How can a nanobody's loops grip a helical surface where hydrocarbon side chains lie among polar and charged ones? Covering the hydrocarbon releases water, but burying a polar group is costly unless it finds a partner. The site considered here, on an anti-anti-sigma factor from Vibrio, poses that problem.

The target sequence, possibly a single domain of the protein: MDCVLNESLDISTVLESVEVYKSWLEKSESSVVLDASKVQRVDAAGIQALASLMVTAQHNKLSIHLTNPPKVLSEGITILGLQKIFDVID

The starting nanobody: QVQLVESGGGLVQSGDSLRLSCTASGRTLNIDPIGWYRQAPGKRRELVADITLIEFARYADSVKGRFTISRDNTKDTVYLQMNSLKPEDTAVYYCNAKTFTGEVEYWGKGTQVTVSS

Predicted starting complex, target first:
């Protein structure tokens, strides 16, 4: 299942994103592929919600991968110390 | 470096409702999930319910249909609505939070819930 991340992963979009992330997990049967190519803006709240999506999917035995993370996202993940949650990032 | 503060416990009669809350403070950015464990006298501490930041909830079988966990993502606060309480629900209820990696856990001091028949 291919899922495209919003351009903004921040406090302004986090409540909408939570609903979208829940829908992706509910509809997925075995795998989720997150495409981060459009991400332009992040903050701690947006990255925290994304990390929760990654961990929740793994705990529900779904394969989940983050692909095409731009520098703004990969740097934010590192600043928050969440690299291990996203280790399967290409 | 996370503090968890519980509230809402007390003494109630069988069939009554209570609502517990837990507020997390400190370095909460690495915390998920947050939830509740309970320990009755002479028993092991057991999971009651927990909820992730994206609002996926888990429940012990013994409380399904009676208890509802929710969270307010704007306040780092988690709530446990306990309906149709039974004497066997009597326990100290502890808030628990885990880091995303699961390597560290944080515990509140606990709140007593007592259900009389």
């Amino acid at each position: 299942m291919d899922c495209v991340l919003n351009e903004s992963l921040d406090i302004s979009t986090v409540l909408e994103s939570v609903e979208v992330y829940k829908s992706w997990l509910e509809k997925s049967e075995s795998s989720v592929v997150l495409d981060a190519s459009k991400v332009q803006r992040v903050d701690a709240a947006g990255i925290q919600a994304l990390a929760s999506l990654m961990v929740t999917a793994q705990h529900n035995k779904l394969s989940i991968h983050l692909t095409n993370p731009p520098k703004v996202l990969s740097e934010g993940i590192t600043i928050l110390g969440l690299q291990k949650i996203f280790d399967v990032i290409d | 470096q996370v503090q968890l503060v519980e509230s809402g416990g007390g003494l109630v009669q069988s069939g009554d409702s209570l609502r517990l809350s837990c507020t997390a403070s400190g370095r909460t950015l690495n915390i998920d999930p947050i939830g509740w464990y309970r320990q009755a006298p002479g028993k092991r501490r057991e999971l009651v319910a927990d909820i992730t930041l994206i609002e996926f909830a888990r429940y012990a079988d013994s409380v399904k249909g009676r208890f509802t966990i929710s969270r307010d993502n704007t306040k780092d606060t988690v709530y446990l609505q306990m309906n149709s309480l039974k004497p066997e629900d009597t326990a100290v209820y502890y808030c628990n939070a885990k880091t995303f990696t699961g390597e560290v856990e944080y515990w509140g001091k606990g709140t007593q819930v007592t259900v009389s028949s």

Structures and outcomes are both computed, with each mutation judged by how a model rates the interface it predicts, and nothing is measured. Numbering runs sequentially along each chain rather than by an antibody scheme. Every mutation is in the binder, and each design is made from and compared with the baseline, the best design so far.

Design 1. In the binder's CDR2 loop, Phe56 lies against the target's Lys22, Leu25 and Thr56. What does F56W do?

Prediction: A gain, so Trp56 enters the baseline. It keeps those partners and reaches the target's Glu26, probably because the larger ring covers more of the helix. Elsewhere, binder Ile54 picks up target Ala49, while binder Leu29 leaves target Ala44.

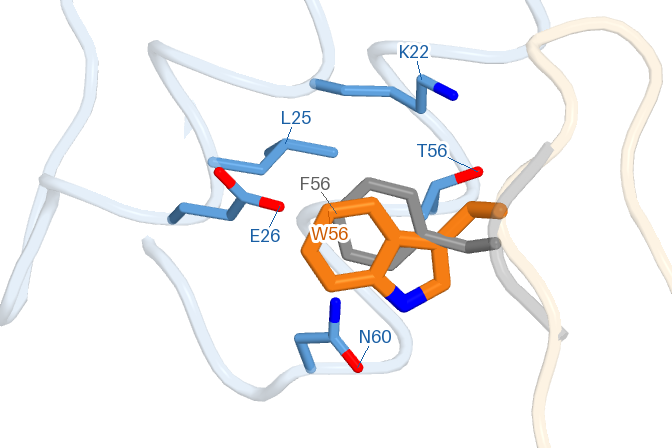
F56W, with the old side chain gray, the new one orange, and target residues Lys22, Leu25, Glu26, Thr56 and Asn60 blue. Each close-up shows one of several predicted models, with close polar atoms joined by dashes; a bond that most other predictions lack is treated as absent in the text.

Design 2. Binder Thr52 grazes target Ser52 and Thr56, while its neighbor Ile54 nestles among target Val18, Tyr21, Ala49, Ser52, Leu53 and Thr56. Trp56 sits as just described, and CDR3's Phe100 meets target Ala51, Ser52, Val55, Leu82 and Ile85. How do T52V, I54Y, W56L and F100N fare together?

Prediction: A large loss, and the baseline stands. The model cannot place the binder with confidence. Several nonpolar contacts are altered at once, so no single mutation can be blamed.

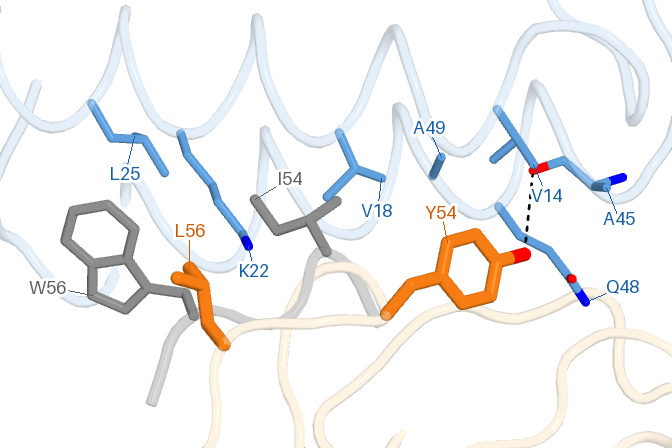
I54Y and W56L, with target residues including Val18, Lys22, Leu25 and Ala49.

Design 3. CDR1's Leu29 makes a backbone hydrogen bond to target Gln48, and CDR2's Ala57 has no lasting contact. What follows from L29F with A57T?

Prediction: The calculation favors the pair, and both are kept. Phe29 makes the same bond and Thr57 stays clear of the target. Binder Leu53 trades target Ala49 for Ser52, and a salt bridge from binder Glu103 to target Lys84 disappears. These contacts do not explain the gain.

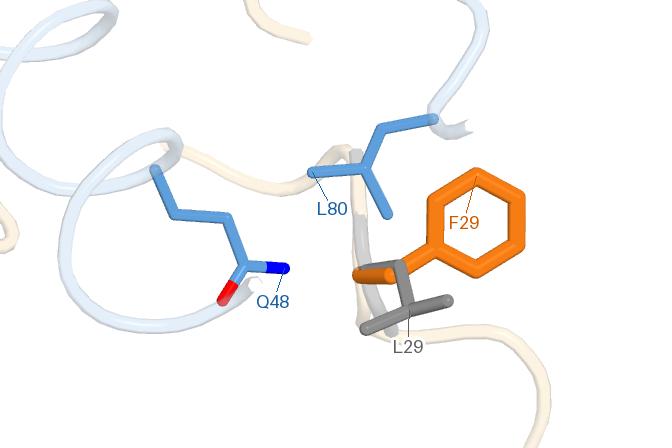
L29F beside target Gln48 and Leu80.

Design 4. Binder Phe29 engages target Gln48 through its backbone alone. What is the effect of F29V?

Prediction: It is expected to stabilize the complex, and Val29 joins the baseline. Valine retains the bond and also packs against Gln48, suggesting that a compact side chain fits this arrangement of the loop.

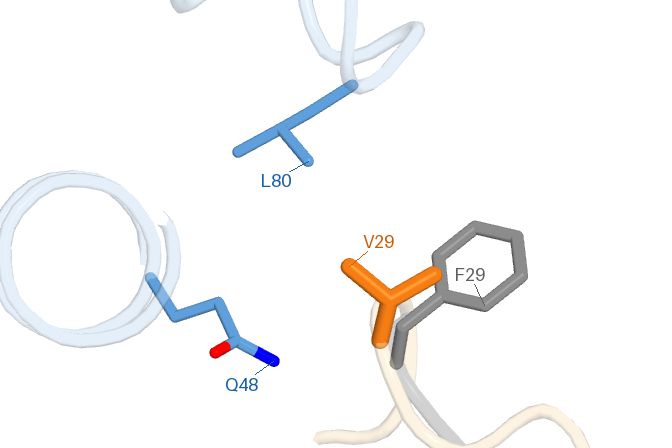
F29V beside target Gln48 and Leu80.

Design 5. Binder Val29 rests on target Gln48, and Asn30 beside it brushes target Leu80 and Leu82. Binder Glu55 touches target Val18 and pairs with Lys22, but lies near the like-charged Glu19. Binder Phe100 spans target Ala51, Ser52, Val55, Leu82 and Ile85. What happens with V29F, N30G, E55L and F100L?

Prediction: By the model, this design is more likely to bind, and all four mutations carry forward. Phe29 now packs against target Ala44, Gln48, Leu80 and Leu82, while Gly30 supplies the backbone bond to Gln48. Leu55 keeps Val18 and sheds both the salt bridge and the repulsion. Leu100 holds only Ala51, Ser52 and Val55, and binder Ile54 loses Ala49.

Glycine's flexibility and the smaller residue at 100 may let the ring settle where it previously did not, although the contributions cannot be separated.

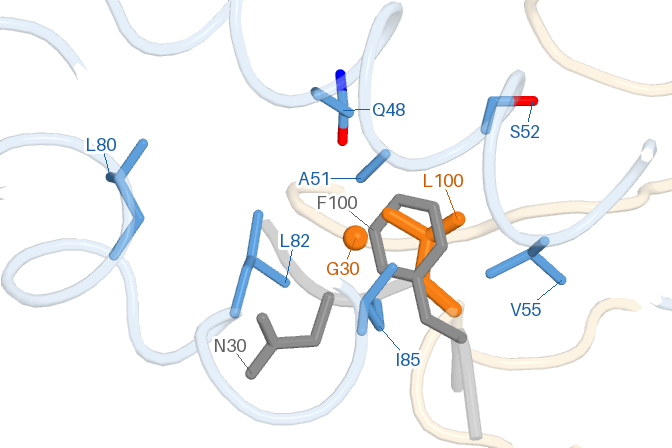
F100L and N30G, with target residues including Gln48, Val55, Leu80 and Leu82.

Design 6. Binder Phe29 covers target Ala44, Gln48, Leu80 and Leu82, and CDR1's Asp32 hydrogen-bonds to target Ser52. How does the model treat F29I with D32E?

Prediction: It strongly disfavors them, and neither is kept. Glu32 preserves the bond and packs on Ser52, but Ile29 reaches only Gln48. Uncovering the leucines is a plausible cost, though the longer acid may also contribute.

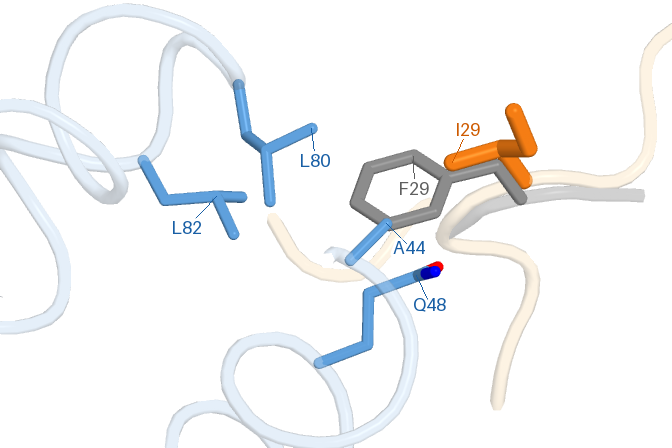
F29I among target Ala44, Gln48, Leu80 and Leu82.

Design 7. Binder Asp32 bonds to target Ser52, and binder Leu55 touches target Val18. The binder's Thr52 skims target Ser52 and Thr56, and its Thr101 skims target Ile85. What comes of D32P, T52Y, L55G and T101N?

Prediction: The set is expected to destabilize the complex greatly and is dropped. No reliable binding geometry emerges. Proline cannot reproduce the aspartate's hydrogen bond and tyrosine may crowd the helix, but neither explanation is tested alone.

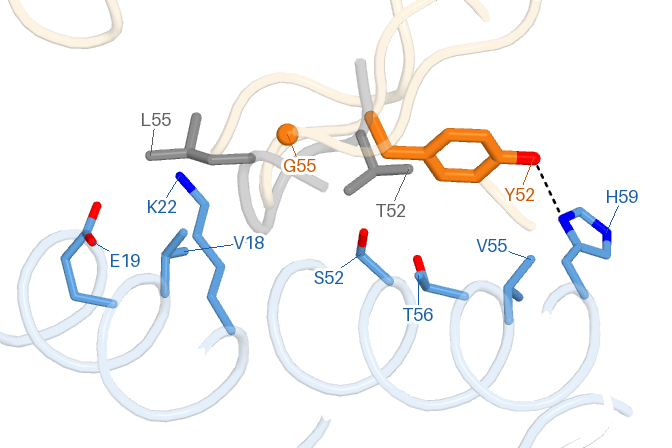
T52Y and L55G, with target residues including Val18, Ser52 and Thr56.

Design 8. In CDR1, Ile31 only grazes target Gln48, next to Asp32 and its bond to target Ser52. What do I31N and D32N change?

Prediction: They bring a loss, leaving the baseline unchanged. Asn31 has no stable contact, while Asn32 still bonds to Ser52 and packs against it. Binder Phe29 moves from target Ala44, Leu80 and Leu82 toward Val14 and Ala45. This suggests that its neighbors help position the ring.

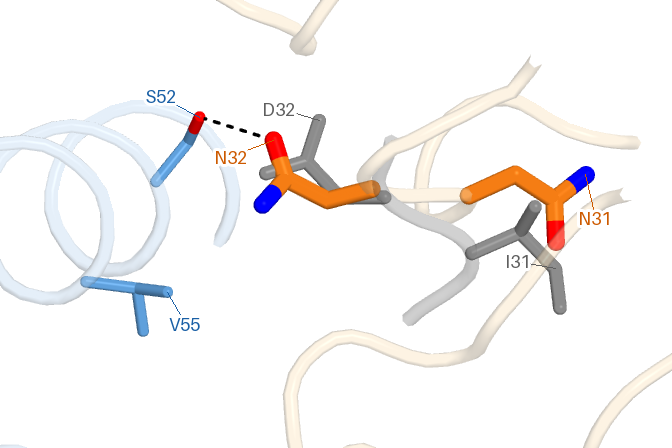
D32N and I31N, with target Ser52 and Val55.

Design 9. Binder Gly30 has a backbone hydrogen bond to target Gln48. What is the result of G30F?

Prediction: The calculation disfavors it, so glycine stays. Phe30 packs on target Leu82, and the bond to Gln48 passes to binder Phe29. The loop probably prefers a backbone shape that glycine adopts more easily.

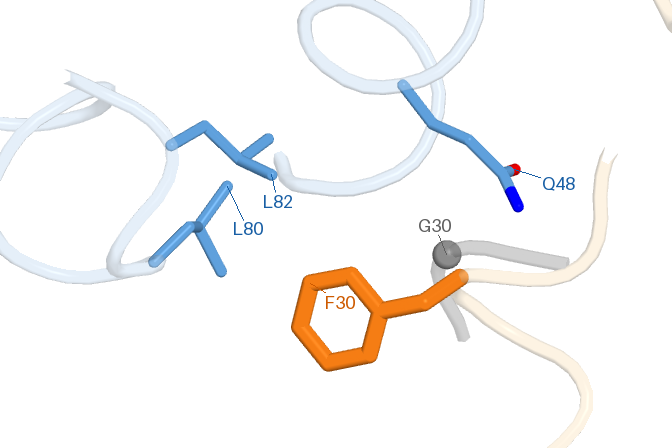
G30F near target Gln48, Leu80 and Leu82.

Design 10. Binder Phe29 reaches target Leu80 and Leu82, and binder Leu53 lies on target Gln48 and Ser52. Binder Ile54 sits among target Val18, Tyr21, Ser52, Leu53 and Thr56, while binder Thr101 hardly meets target Ile85. How do F29D, L53F, I54V and T101I compare with the baseline?

Prediction: This design is far less likely to bind, by the model, and is set aside. Phe53 extends to target Val14, Val18 and Ala49, Val54 keeps the isoleucine's partners, and Ile101 packs on Leu82 and Ile85. However, Asp29 scarcely touches Gln48 and Leu80, and binder Gly30 loses its bond. Putting a charge beside the leucines may outweigh the added packing.

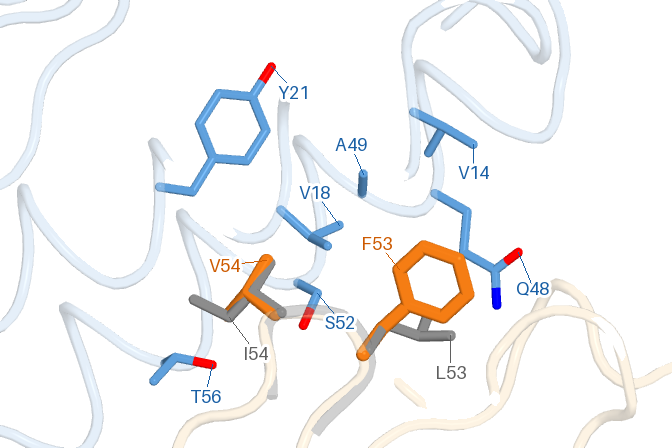
I54V and L53F, with target residues including Val14, Val18, Tyr21 and Ser52.

Design 11. Binder Thr28 brushes target Gln48. The binder's Leu53 meets target Gln48 and Ser52, its Leu55 meets Val18, and its Leu100 meets Ala51, Ser52 and Val55. What about T28N, L53I, L55I and L100F?

Prediction: The loss is large, and the baseline holds. Phe100 adds target Gln48, Leu82 and Ile85, Ile53 exchanges Gln48 for Ala49, and the other mutations change little. Binder Phe29 loses target Ala44. The two rings may compete for space, but the contacts do not settle the cause.

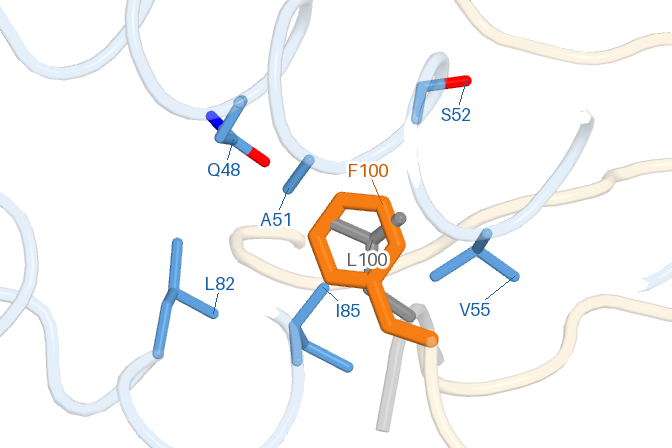
L100F among target Gln48, Ala51, Ser52, Val55, Leu82 and Ile85.

Design 12. Binder Trp56 lies along target Lys22, Leu25, Glu26, Thr56 and Asn60. The binder's Phe29 covers target Leu80 and Leu82, its Thr52 grazes Ser52 and Thr56, and its Leu55 touches Val18. Where do F29V, T52S, L55I and W56R lead?

Prediction: They are heavily disfavored and are not retained. The binder's position is uncertain, perhaps because both aromatic contacts are removed. Valine's earlier gain at 29 came with different neighbors and need not transfer.

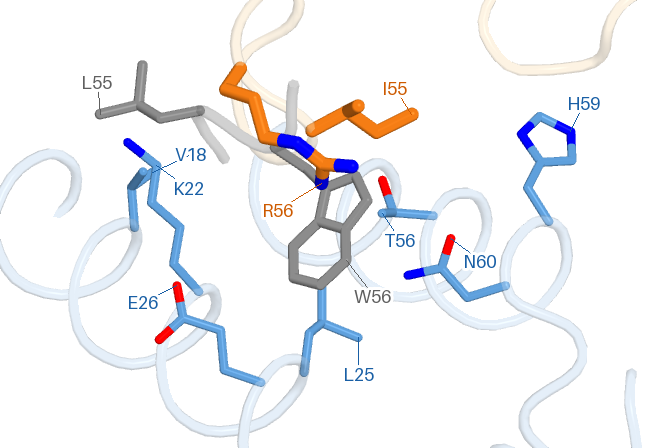
W56R and L55I, with target residues including Val18, Lys22, Leu25 and Glu26.

Design 13. Binder Phe29 packs around target Gln48 and the nearby leucines, Ile31 skims Gln48, and Asp32 bonds to target Ser52. Binder Leu53 touches both Gln48 and Ser52. What do F29S, I31Y, D32Y and L53I produce?

Prediction: A steep loss rules them out, and the model finds no convincing arrangement. Serine offers little nonpolar surface, and the tyrosines may distort CDR1, though these remain guesses.

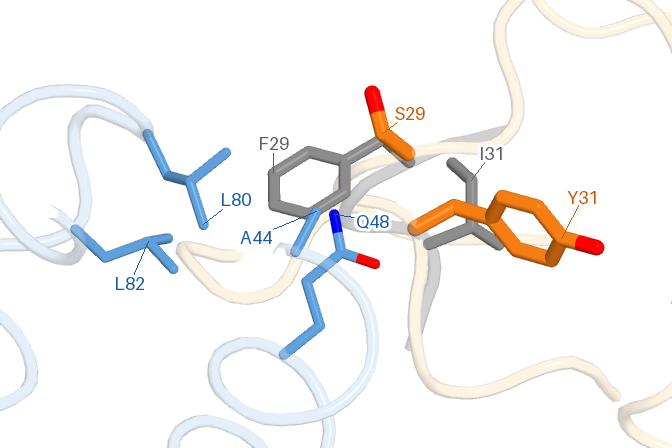
F29S and I31Y, with target Ala44, Gln48, Leu80 and Leu82.

Design 14. Binder Gly30 bonds to target Gln48, while CDR3's Glu103 has no persistent partner. How does G30L perform with E103D?

Prediction: The pair is expected to destabilize the complex and is discarded. Leu30 touches target Leu82 in place of binder Phe29 and lacks the bond to Gln48. Binder Leu55 loses target Val18, and Asp103 stays unengaged. The resemblance to G30F points toward position 30.

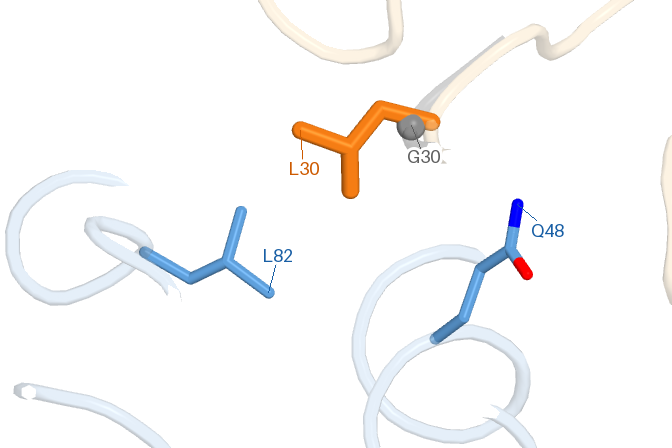
G30L near target Gln48 and Leu82.

Design 15. Binder Ile54 contacts target Val18, Tyr21, Ser52, Leu53 and Thr56. What does I54L do?

Prediction: The model finds binding much less likely, so isoleucine remains. Leu54 loses target Thr56, binder Phe29 loses Leu82, and binder Leu55 loses Val18, although binder Glu103 gains a salt bridge to target Lys84. Leucine and isoleucine are isomers, so the position of the branch probably matters to how the binder seats.

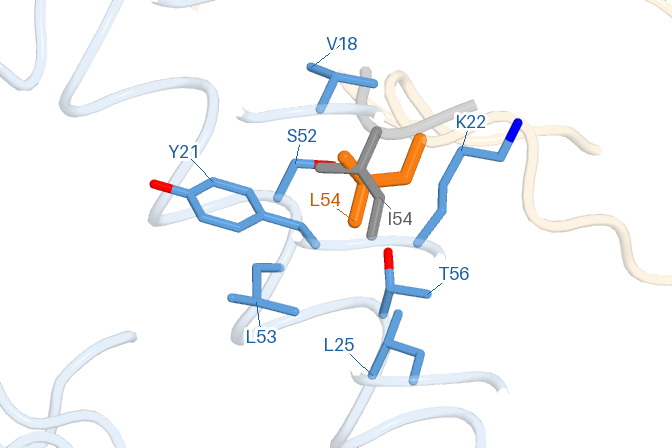
I54L, with target residues including Val18, Tyr21, Ser52, Leu53 and Thr56.

Design 16. The binder's Gly30 and Asp32 bond to target Gln48 and Ser52, respectively. Its Leu55 touches target Val18, and CDR1's Ile34 has no regular contact. What results from G30L, D32N, I34M and L55G?

Prediction: The calculation is sharply against the combination, and the baseline stays. No dependable placement appears. G30L and D32N each featured in an earlier loss, but their shares here are unknown.

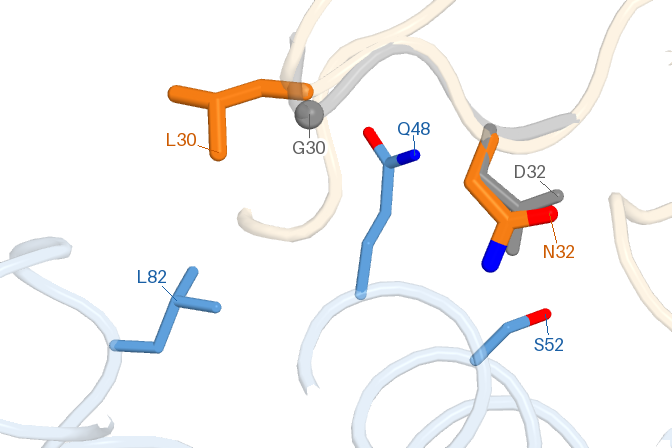
G30L and D32N laid onto the baseline's pose, with target Gln48, Ser52 and Leu82.

Design 17. Binder Asp32 bonds to target Ser52, whereas CDR2's Arg58 and CDR3's Lys98 and Glu103 make no sustained contact. What is the outcome of D32N, R58K, K98E and E103D?

Prediction: A large loss, with none of the mutations kept and no trustworthy pose. The contacts offer little explanation, though reversing the charge at 98 could disturb the binder's own loops.

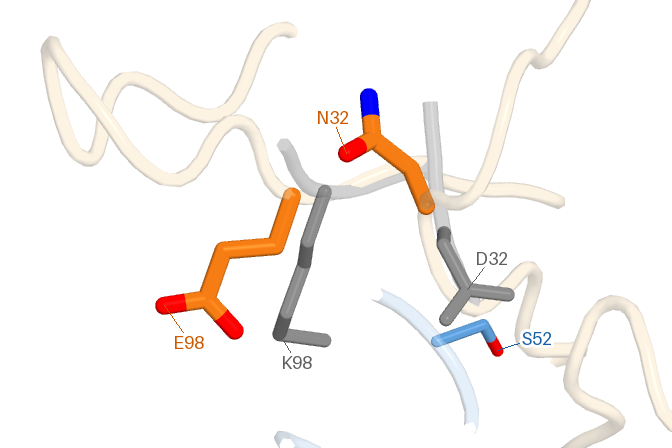
D32N and K98E laid onto the baseline's pose, with target Ser52.

Design 5 is the best overall, with a confidently modelled interface and a large predicted gain over the start. It carries L29F, N30G, E55L, F56W, A57T and F100L.

Its sequence: QVQLVESGGGLVQSGDSLRLSCTASGRTFGIDPIGWYRQAPGKRRELVADITLILWTRYADSVKGRFTISRDNTKDTVYLQMNSLKPEDTAVYYCNAKTLTGEVEYWGKGTQVTVSS

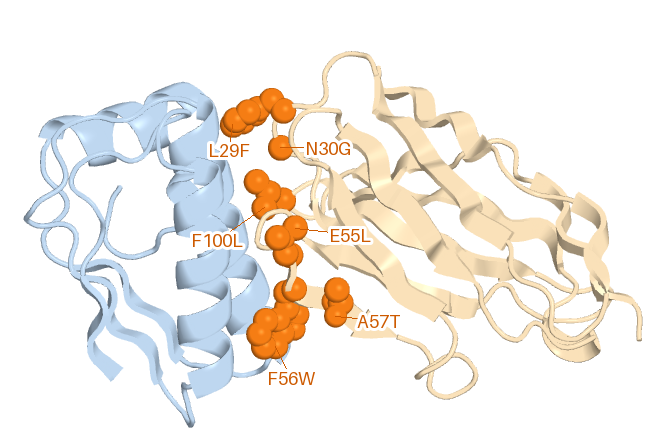
The whole final complex, with the target pale blue, the binder pale orange, and side chains that differ from the start shown as orange spheres.

For this target, the predictions favor closely fitted nonpolar side chains around hydrogen bonds to its Gln48 and Ser52. The clearest preferences come from single mutations. Binder position 54 favors isoleucine over leucine beside target Val18, Tyr21, Leu53 and Thr56. Position 56 favors tryptophan over phenylalanine along target Lys22, Leu25 and Glu26, and position 30 favors glycine, whose backbone bonds to Gln48, over phenylalanine.

The other preferences rest on combined mutations. With Gly30 in place, the predictions favor phenylalanine at 29 against target Leu80 and Leu82, aspartate at 32 facing Ser52, and leucines at 53, 55 and 100 against Gln48, Val18 and Val55, respectively. They argue against bulk at 30, small or polar replacements for Phe29 in this loop, and the assumption that a similar side chain or an extra contact will improve the fit.